The target is a transcriptional regulator HTH-type FeoC domain-containing protein from the PVC group.

Target sequence (residues cited without a prefix): MISQIKKLLRERGPLSLRDLSLHFAMDPDALEPVLKLLVDKQQATVTLVGCSSKGCDGCSCTSLADMMVYKLAA

Starting antibody Fv (heavy chain H: and light chain L:, each numbered sequentially): VH: QVQLVQSGAEVKKPGASVKVSCKASGYTSTSYLIHWVRQAPGQRLEWMGDILLSYGITGYNQKFKGRVTITRDTSASTAYMELSSLRSEDTAVYYCAREKSVDDVSWGQGTLVTVSS VL: DIVMTQSPLSLPVTPGEPASISCRSRQSLQDSSGNNFLAWYLQKPGQSPQLLIYKASDRLSGVPDRFSGSGSGTDFTLKISRVEAEDVGVYYCFQQLQLPYTFGGGTKLEIK

This is the structural model for those sequences.
């Protein structure tokens, strides 16, 4: 699971919790603890992106899963 | 069954600080926002800031910058709001609200903070 | 900050008659997908706020169908088709598009 998440983030760049949930066919609440492990190990970063943010064109910010965006750490 | 329980009413003198707690129960995840909203007597609701409980990511209303600090204890599913350098105009009911999505919002019972000489 | 202006400030209504509350924002509350990040809350006397309408027109589950929201962009309306005694309280519009999130000044609904 972890290596698959890292591979996906490497290939596609930043992805929301919603995007990752859909890709892996997992409930966001089940997937988030795995992503938190990556963030705690400093292997990924998370940003909370609002619909008023400068980088959120075309996003739907109706749930928190849409707003939590993950990317690989540098 | 979602419940948010806030700490009890407080009376403070000008210049002091107050720390209000908000414990969320009935949840298995900490991936949600806790908002802090206050309401002075007879006044509108005023958003103060929020925290994403799982990561501790905060957002603040710049009106309160330098005086408000929002923190959390994820193991206790609890958020805290501390307001420093209290003034009489900070007398208000302070609410917390949990948000998972725009249609999944629950509110605490409110905490009256009275600032008087 | 997005300024939210409500009218009227006070709204006395005879039971069974309709009520209409206006909310205007100084900036569009619409995201690039066309969703309006405008909510309507009711605060009954002595209670915490309760959500009625989200995304301008979507009624929360359990909210009576006599409540309806409409509007888009900067101009929004909450309507109650037939006011009942339990509808008394202060109604707030709330924008959640842009930090800091902001509430309208409130509309106090009263029974005549």
């Amino acid at each position: 699971m972890i290596s698959q998440i890292k591979k996906l983030l490497r290939e596609r760049g930043p992805l929301s919790l919603r995007d990752l949930s859909l890709h892996f066919a997992m409930d966001p609440d089940a997937l988030e603890p795995v992503l938190k492990l990556l963030v705690d190990k400093q292997q990924a970063t998370v940003t909370l992106v609002g619909c008023s943010s400068k980088g959120c064109d075309g996003c739907s910010c109706t749930s928190l899963a849409d707003m939590m965006v993950y990317k690989l750490a540098a | 069954q979602v419940q948010l329980v806030q700490s009890g009413a407080e009376v403070k003198k000008p210049g002091a600080s107050v720390k209000v707690s908000c414990k969320a129960s009935g949840y298995t995840s900490t991936s949600y926002l806790i908002h802090w909203v206050r309401q002075a007597p007879g006044q509108r609701l005023e958003w103060m800031g929020d925290i994403l409980l799982s990561y501790g990511i905060t957002g603040y209303n710049q009106k309160f910058k330098g005086r408000v600090t929002i923190t959390r204890d994820t193991s206790a599913s609890t958020a805290y709001m501390e307001l420093s350098s209290l003034r009489s105009e900070d007398t208000a009911v302070y609410y917390c609200a949990r948000e998972k999505s725009v249609d999944d919002v629950s509110w605490g019972q409110g905490t009256l903070v009275t600032v008087s000489s | 900050d997005i300024v939210m202006t409500q009218s009227p400030l006070s709204l006395p209504v005879t039971p069974g008659e309709p009520a209409s509350i206006s909310c205007r924002s100084r900036q569009s509350l619409q995201d690039s997908s066309g969703n309006n990040f405008l909510a309507w809350y009711l605060q009954k006397p002595g209670q915490s706020p309760q959500l009625l309408i989200y995304k301008a027109s979507d009624r929360l589950s359990g909210v009576p169908d006599r409540f309806s929201g409409s509007g888009s962009g900067t101009d929004f309306t909450l309507k109650i088709s037939r006011v009942e005694a339990e509808d008394v309280g202060v109604y707030y519009c709330f924008q959640q598009l842009q930090l800091p999130y902001t509430f309208g000044g409130g509309t106090k609904l009263e029974i005549k």

All structures and outcomes described here are computational predictions, assessed at the binding interface, rather than measurements.

Design 1, L:F37L, yields a tighter predicted binder than the starting antibody and becomes the incumbent. In CDR-L1, phenylalanine lies against target loop residues C51, C61 and T62, whereas leucine keeps only C61. However, L:D31 gains a hydrogen bond to the C61 backbone and L:N35 reaches T62, suggesting that the smaller side chain lets its neighbours settle against the loop.

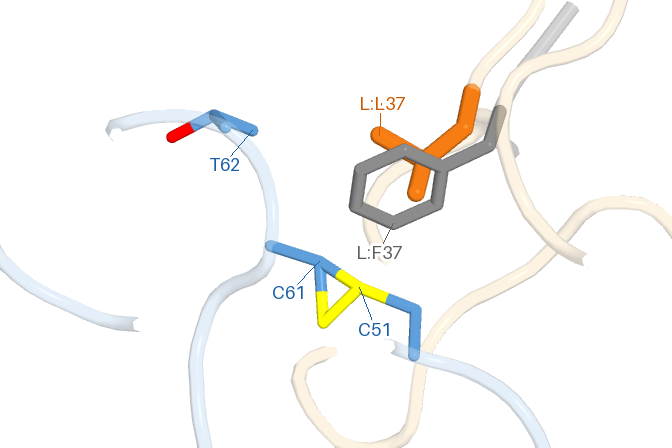
L:F37L beside C51, C61 and T62, with the old side chain gray, the new one orange and target residues blue. Each close-up shows one of several predicted models, with close polar atoms joined by dashes; some don't hold up in repeat predictions, and the text doesn't count them.

With H:Y32D/L:L97M, design 2 is expected to bind less avidly than the incumbent. Position H:32 in CDR-H1 still only grazes L64, L:97 in CDR-L3 still rests on C51, and H:S54 gains contact with K36. These contacts do not explain the decline.

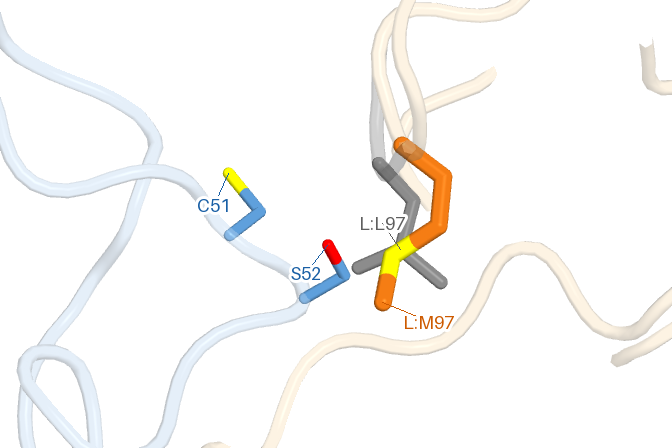
L:L97M with target residues C51 and S52.

Design 3, H:K100N/L:S33H/L:Q98H, is predicted to perform worse than the incumbent. In CDR-H3, asparagine preserves the backbone hydrogen bond with L64 but loses the salt bridge to D29. L:H33 bonds to the backbone of G58 and C59 instead of C59 and S60, L:N35 loses its S60 bond, and L:98 stays marginal. The lost charge pair is a plausible but unisolated cause.

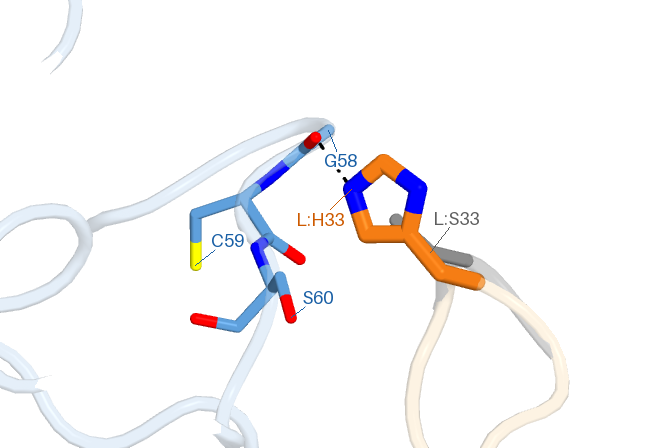
L:S33H with target residues G58, C59 and S60.

Design 4, H:S31L/L:D31K, has a firmer modelled hold on the target, and both substitutions are carried forward. In CDR-H1, leucine retains serine's contact with E32 and extends to the hydrophobic L64 and M68. Lysine replaces aspartate's hydrogen bond to the C61 backbone with bonds to the C51 and C56 backbone, where carbonyls would suit its ammonium group. Either substitution could supply the gain.

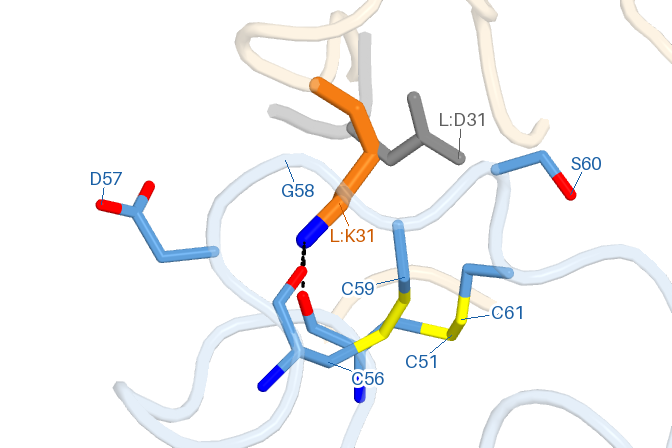
L:D31K with target residues C51 and C56 through C61.

In design 5, L:K31R makes predicted binding worse. Arginine reproduces lysine's backbone bonds to C51 and C56 and its packing against C51 and C61. The contacts offer no explanation, but positive charge alone appears insufficient here.

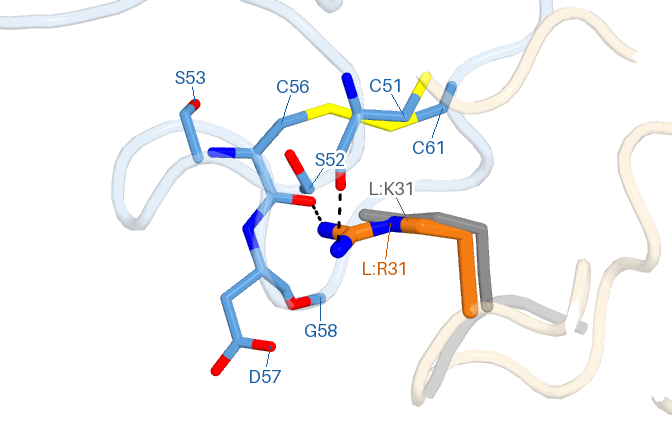
L:K31R amid target residues including C51, C56 and C61.

Design 6, H:L52G, yields a far looser predicted binder. The incumbent's CDR-H2 leucine sits against L64 and M68, while the variant cannot be placed reliably on the target. Removing the side chain may leave a gap or make the loop too flexible.

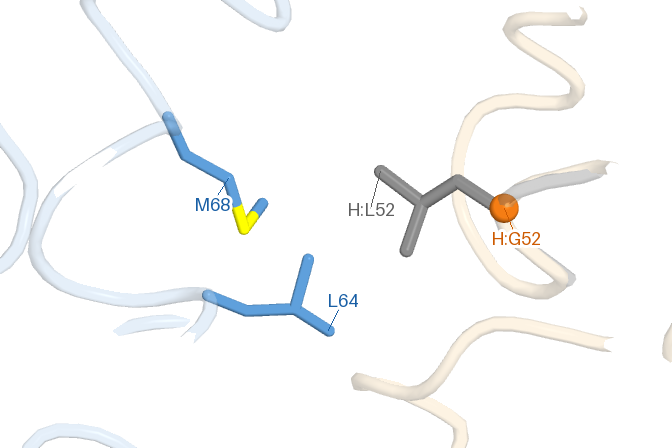
H:L52G laid onto the incumbent's pose, beside target residues L64 and M68.

With H:L52I/H:Y55D/L:L97E, design 7 is expected to bind far less avidly, and no dependable binding geometry emerges. In the incumbent, H:Y55 hydrogen-bonds to E32 and Y70 and lies against E32, K36, V39, V46 and M68. Aspartate probably cannot cover that surface and may repel E32. Altered branching at H:52, or new charge at the peripheral L:97, could also contribute.

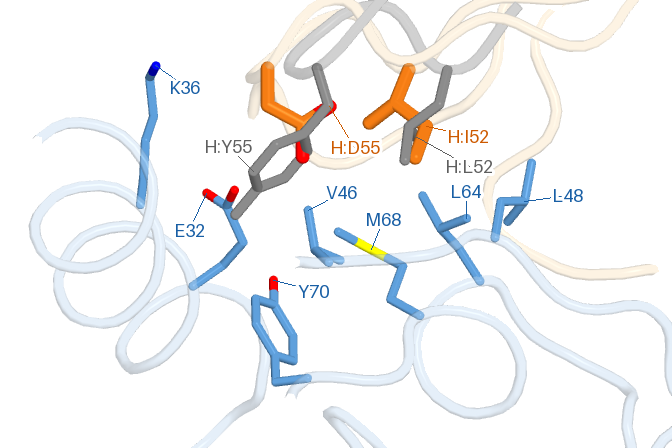
H:Y55D/H:L52I with target residues including E32, K36, V46, M68 and Y70.

Design 8, H:L52W/H:S54N/L:K31Y, performs far worse than the incumbent in the prediction. Tryptophan adds contact with V46 and asparagine bonds to E32, but H:Y55 loses its packing against E32 and M68. L:Y31 exchanges the C51 and C56 backbone bonds for one to S60. Crowding in CDR-H2 and loss of the lysine are both possible causes.

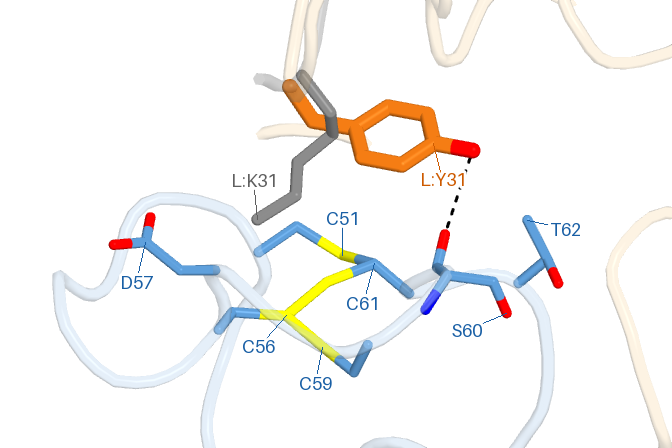
L:K31Y amid target residues including C51, C56, S60 and C61.

Design 9, H:V102I/L:K31D, has a looser computed hold than the incumbent. Isoleucine keeps valine's packing and backbone bond with T62. The restored aspartate returns to the C61 backbone, giving up the C51 and C56 bonds, and L:N35 loses its bond to S60. This points toward lysine at L:31, although the reversal is not tested alone.

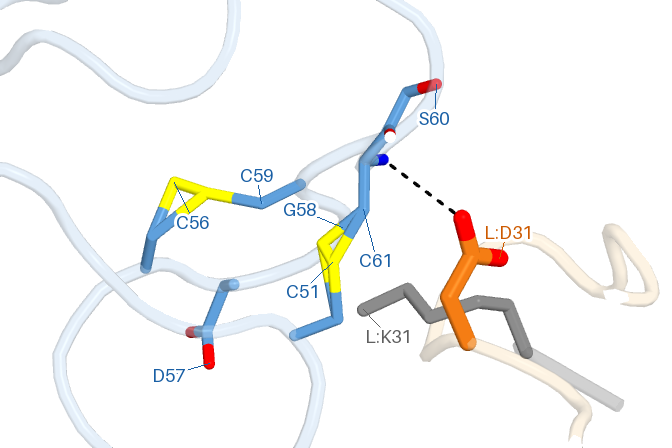
L:K31D with target residues C51 and C56 through C61.

In design 10, H:L52D leaves predicted binding about the same, and the incumbent stands. Aspartate keeps M68 but loses L64. Meanwhile, H:S29 gains a hydrogen bond to D29, and H:L31 trades E32 for L17 and P28, which may compensate. Taken with the glycine result, this suggests that H:52 needs a side chain, though not necessarily a hydrophobic one.

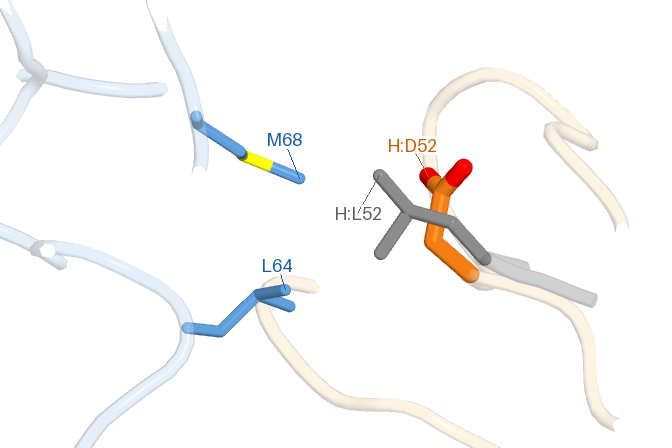
H:L52D with target residues L64 and M68.

Design 11, H:L33F/H:S101R, yields a much looser predicted binder. Phenylalanine extends beyond L64 to L48 and M67, while arginine gives up serine's contact with S63 and only brushes T62. The flanking backbone bonds, H:K100 to L64 and H:V102 to T62, both disappear. The added bulk may push CDR-H3 off this stretch of the target.

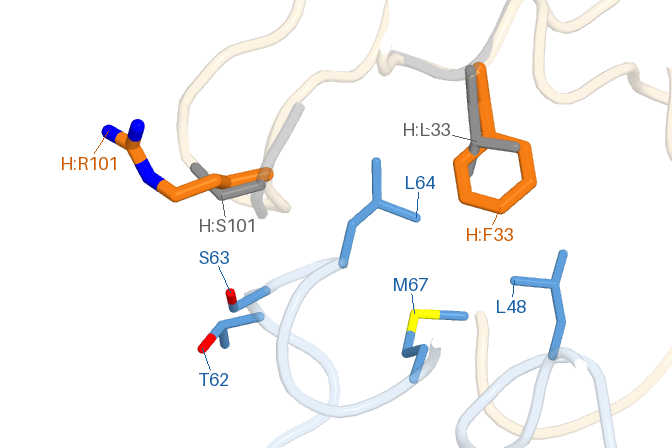
H:L33F/H:S101R with target residues L48, T62, S63, L64 and M67.

With H:K100R/H:D103E/L:S32K, design 12 is expected to bind more avidly and becomes the incumbent. Arginine preserves the D29 salt bridge and L64 backbone bond, and the longer H:E103 just reaches T62. L:K32 replaces serine's bond to the G58 backbone with a salt bridge to D57. Elsewhere, H:S29 bonds to D29 and H:L31 reaches L17. The new charge pair is a likely contributor, but its effect is not isolated.

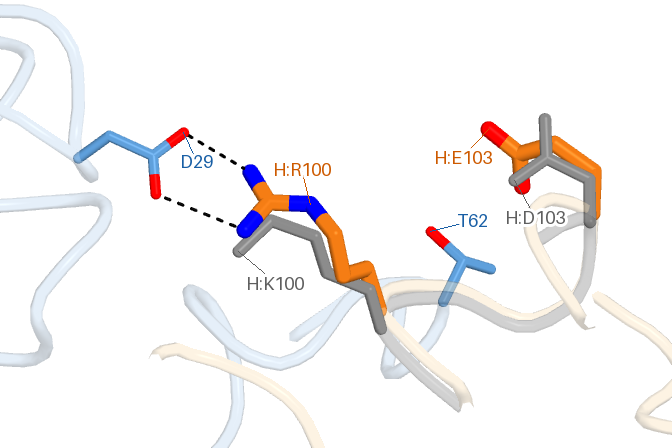
H:K100R/H:D103E with target residues D29 and T62.

Design 13, H:S29T/L:S33D, is predicted to perform on par with the incumbent and is not retained. Threonine loses the hydrogen bond to D29, L:33 stays at the fringe of C59 and S60, and L:N35 loses its S60 backbone bond. Neither bond appears essential.

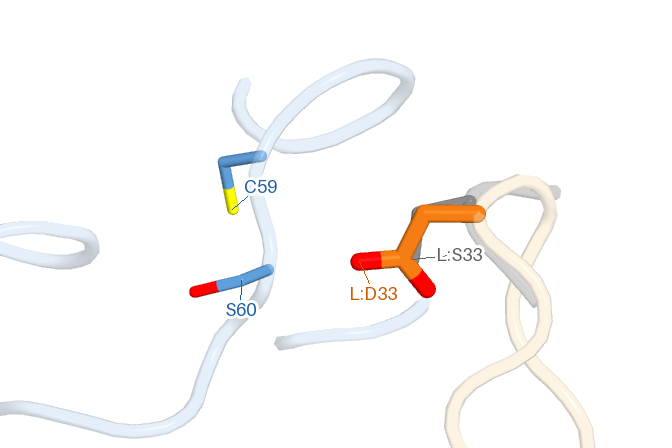
L:S33D with target residues C59 and S60.

In design 14, H:L33M leaves the modelled hold neither firmer nor looser, so leucine stays. The flexible methionine keeps contact with L64 and adds L48, with no evident benefit from the extra reach.

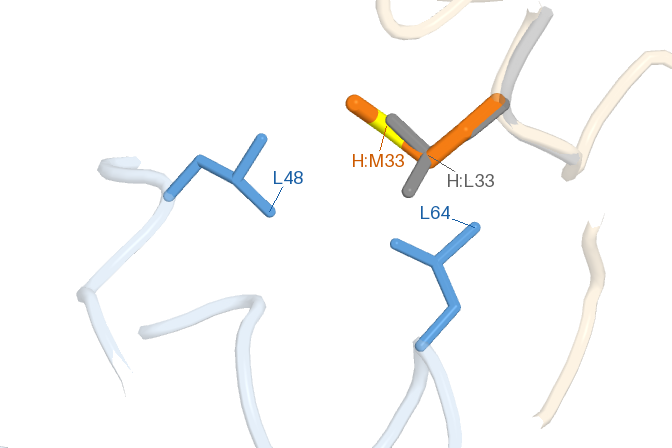
H:L33M with target residues L48 and L64.

In design 15, H:S29Y/H:R100Q/L:S33R makes predicted binding far worse. Tyrosine still hydrogen-bonds to D29, but the neutral glutamine loses both the D29 salt bridge and the L64 backbone bond. L:R33 finds no stable partner, and L:K31 loses its bond to C56. As in design 3, the decline accompanies loss of charge at H:100, though other substitutions are again present.

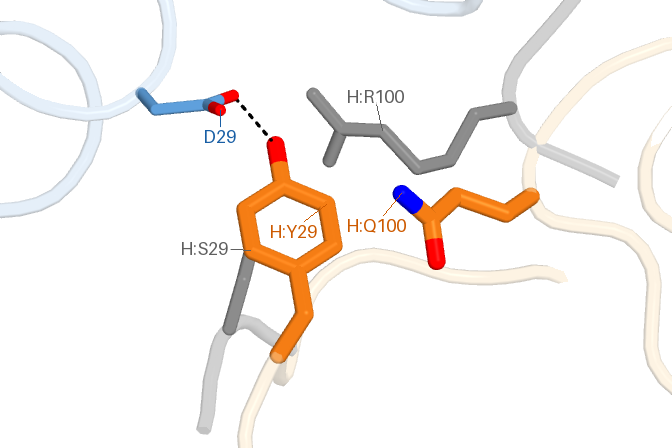
H:R100Q/H:S29Y with target residue D29.

The best overall is design 12, which carries H:S31L/H:K100R/H:D103E/L:D31K/L:S32K/L:F37L. Its interface is modelled with confidence, and it is predicted to bind far better than the starting antibody.

Final sequence: VH: QVQLVQSGAEVKKPGASVKVSCKASGYTSTLYLIHWVRQAPGQRLEWMGDILLSYGITGYNQKFKGRVTITRDTSASTAYMELSSLRSEDTAVYYCARERSVEDVSWGQGTLVTVSS VL: DIVMTQSPLSLPVTPGEPASISCRSRQSLQKKSGNNLLAWYLQKPGQSPQLLIYKASDRLSGVPDRFSGSGSGTDFTLKISRVEAEDVGVYYCFQQLQLPYTFGGGTKLEIK

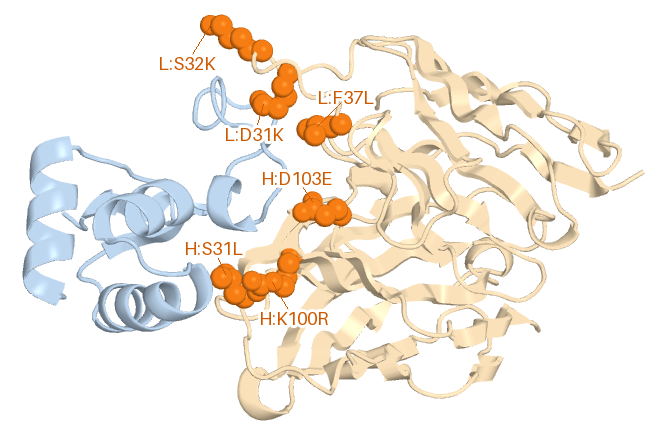
The final complex, with the target pale blue, the binder pale orange and side chains that differ from the start as orange spheres.

Against this target, the predictions favor a binder that covers the hydrophobic patch around L64 and M68, with leucine at H:31, leucine or methionine at H:33, and a medium-sized side chain at H:52. Tyrosine at H:55 spans the adjoining surface and bonds to E32 and Y70. In CDR-H3, they favor lysine or arginine at H:100 opposite D29, a small residue at H:101, and intact backbone pairing with T62 and L64. Along the cysteine-rich target loop, they favor lysine at L:31 for the C51 and C56 backbone, lysine at L:32 for D57, and leucine over phenylalanine at L:37.

Single substitutions argue against glycine at H:52 and arginine at L:31. Combined substitutions argue, less directly, against a neutral H:100, aspartate at H:55, and bulky residues at H:33, H:52 or H:101. Added contacts appear to be of little use when they displace the tyrosine packing or the CDR-H3 backbone bonds.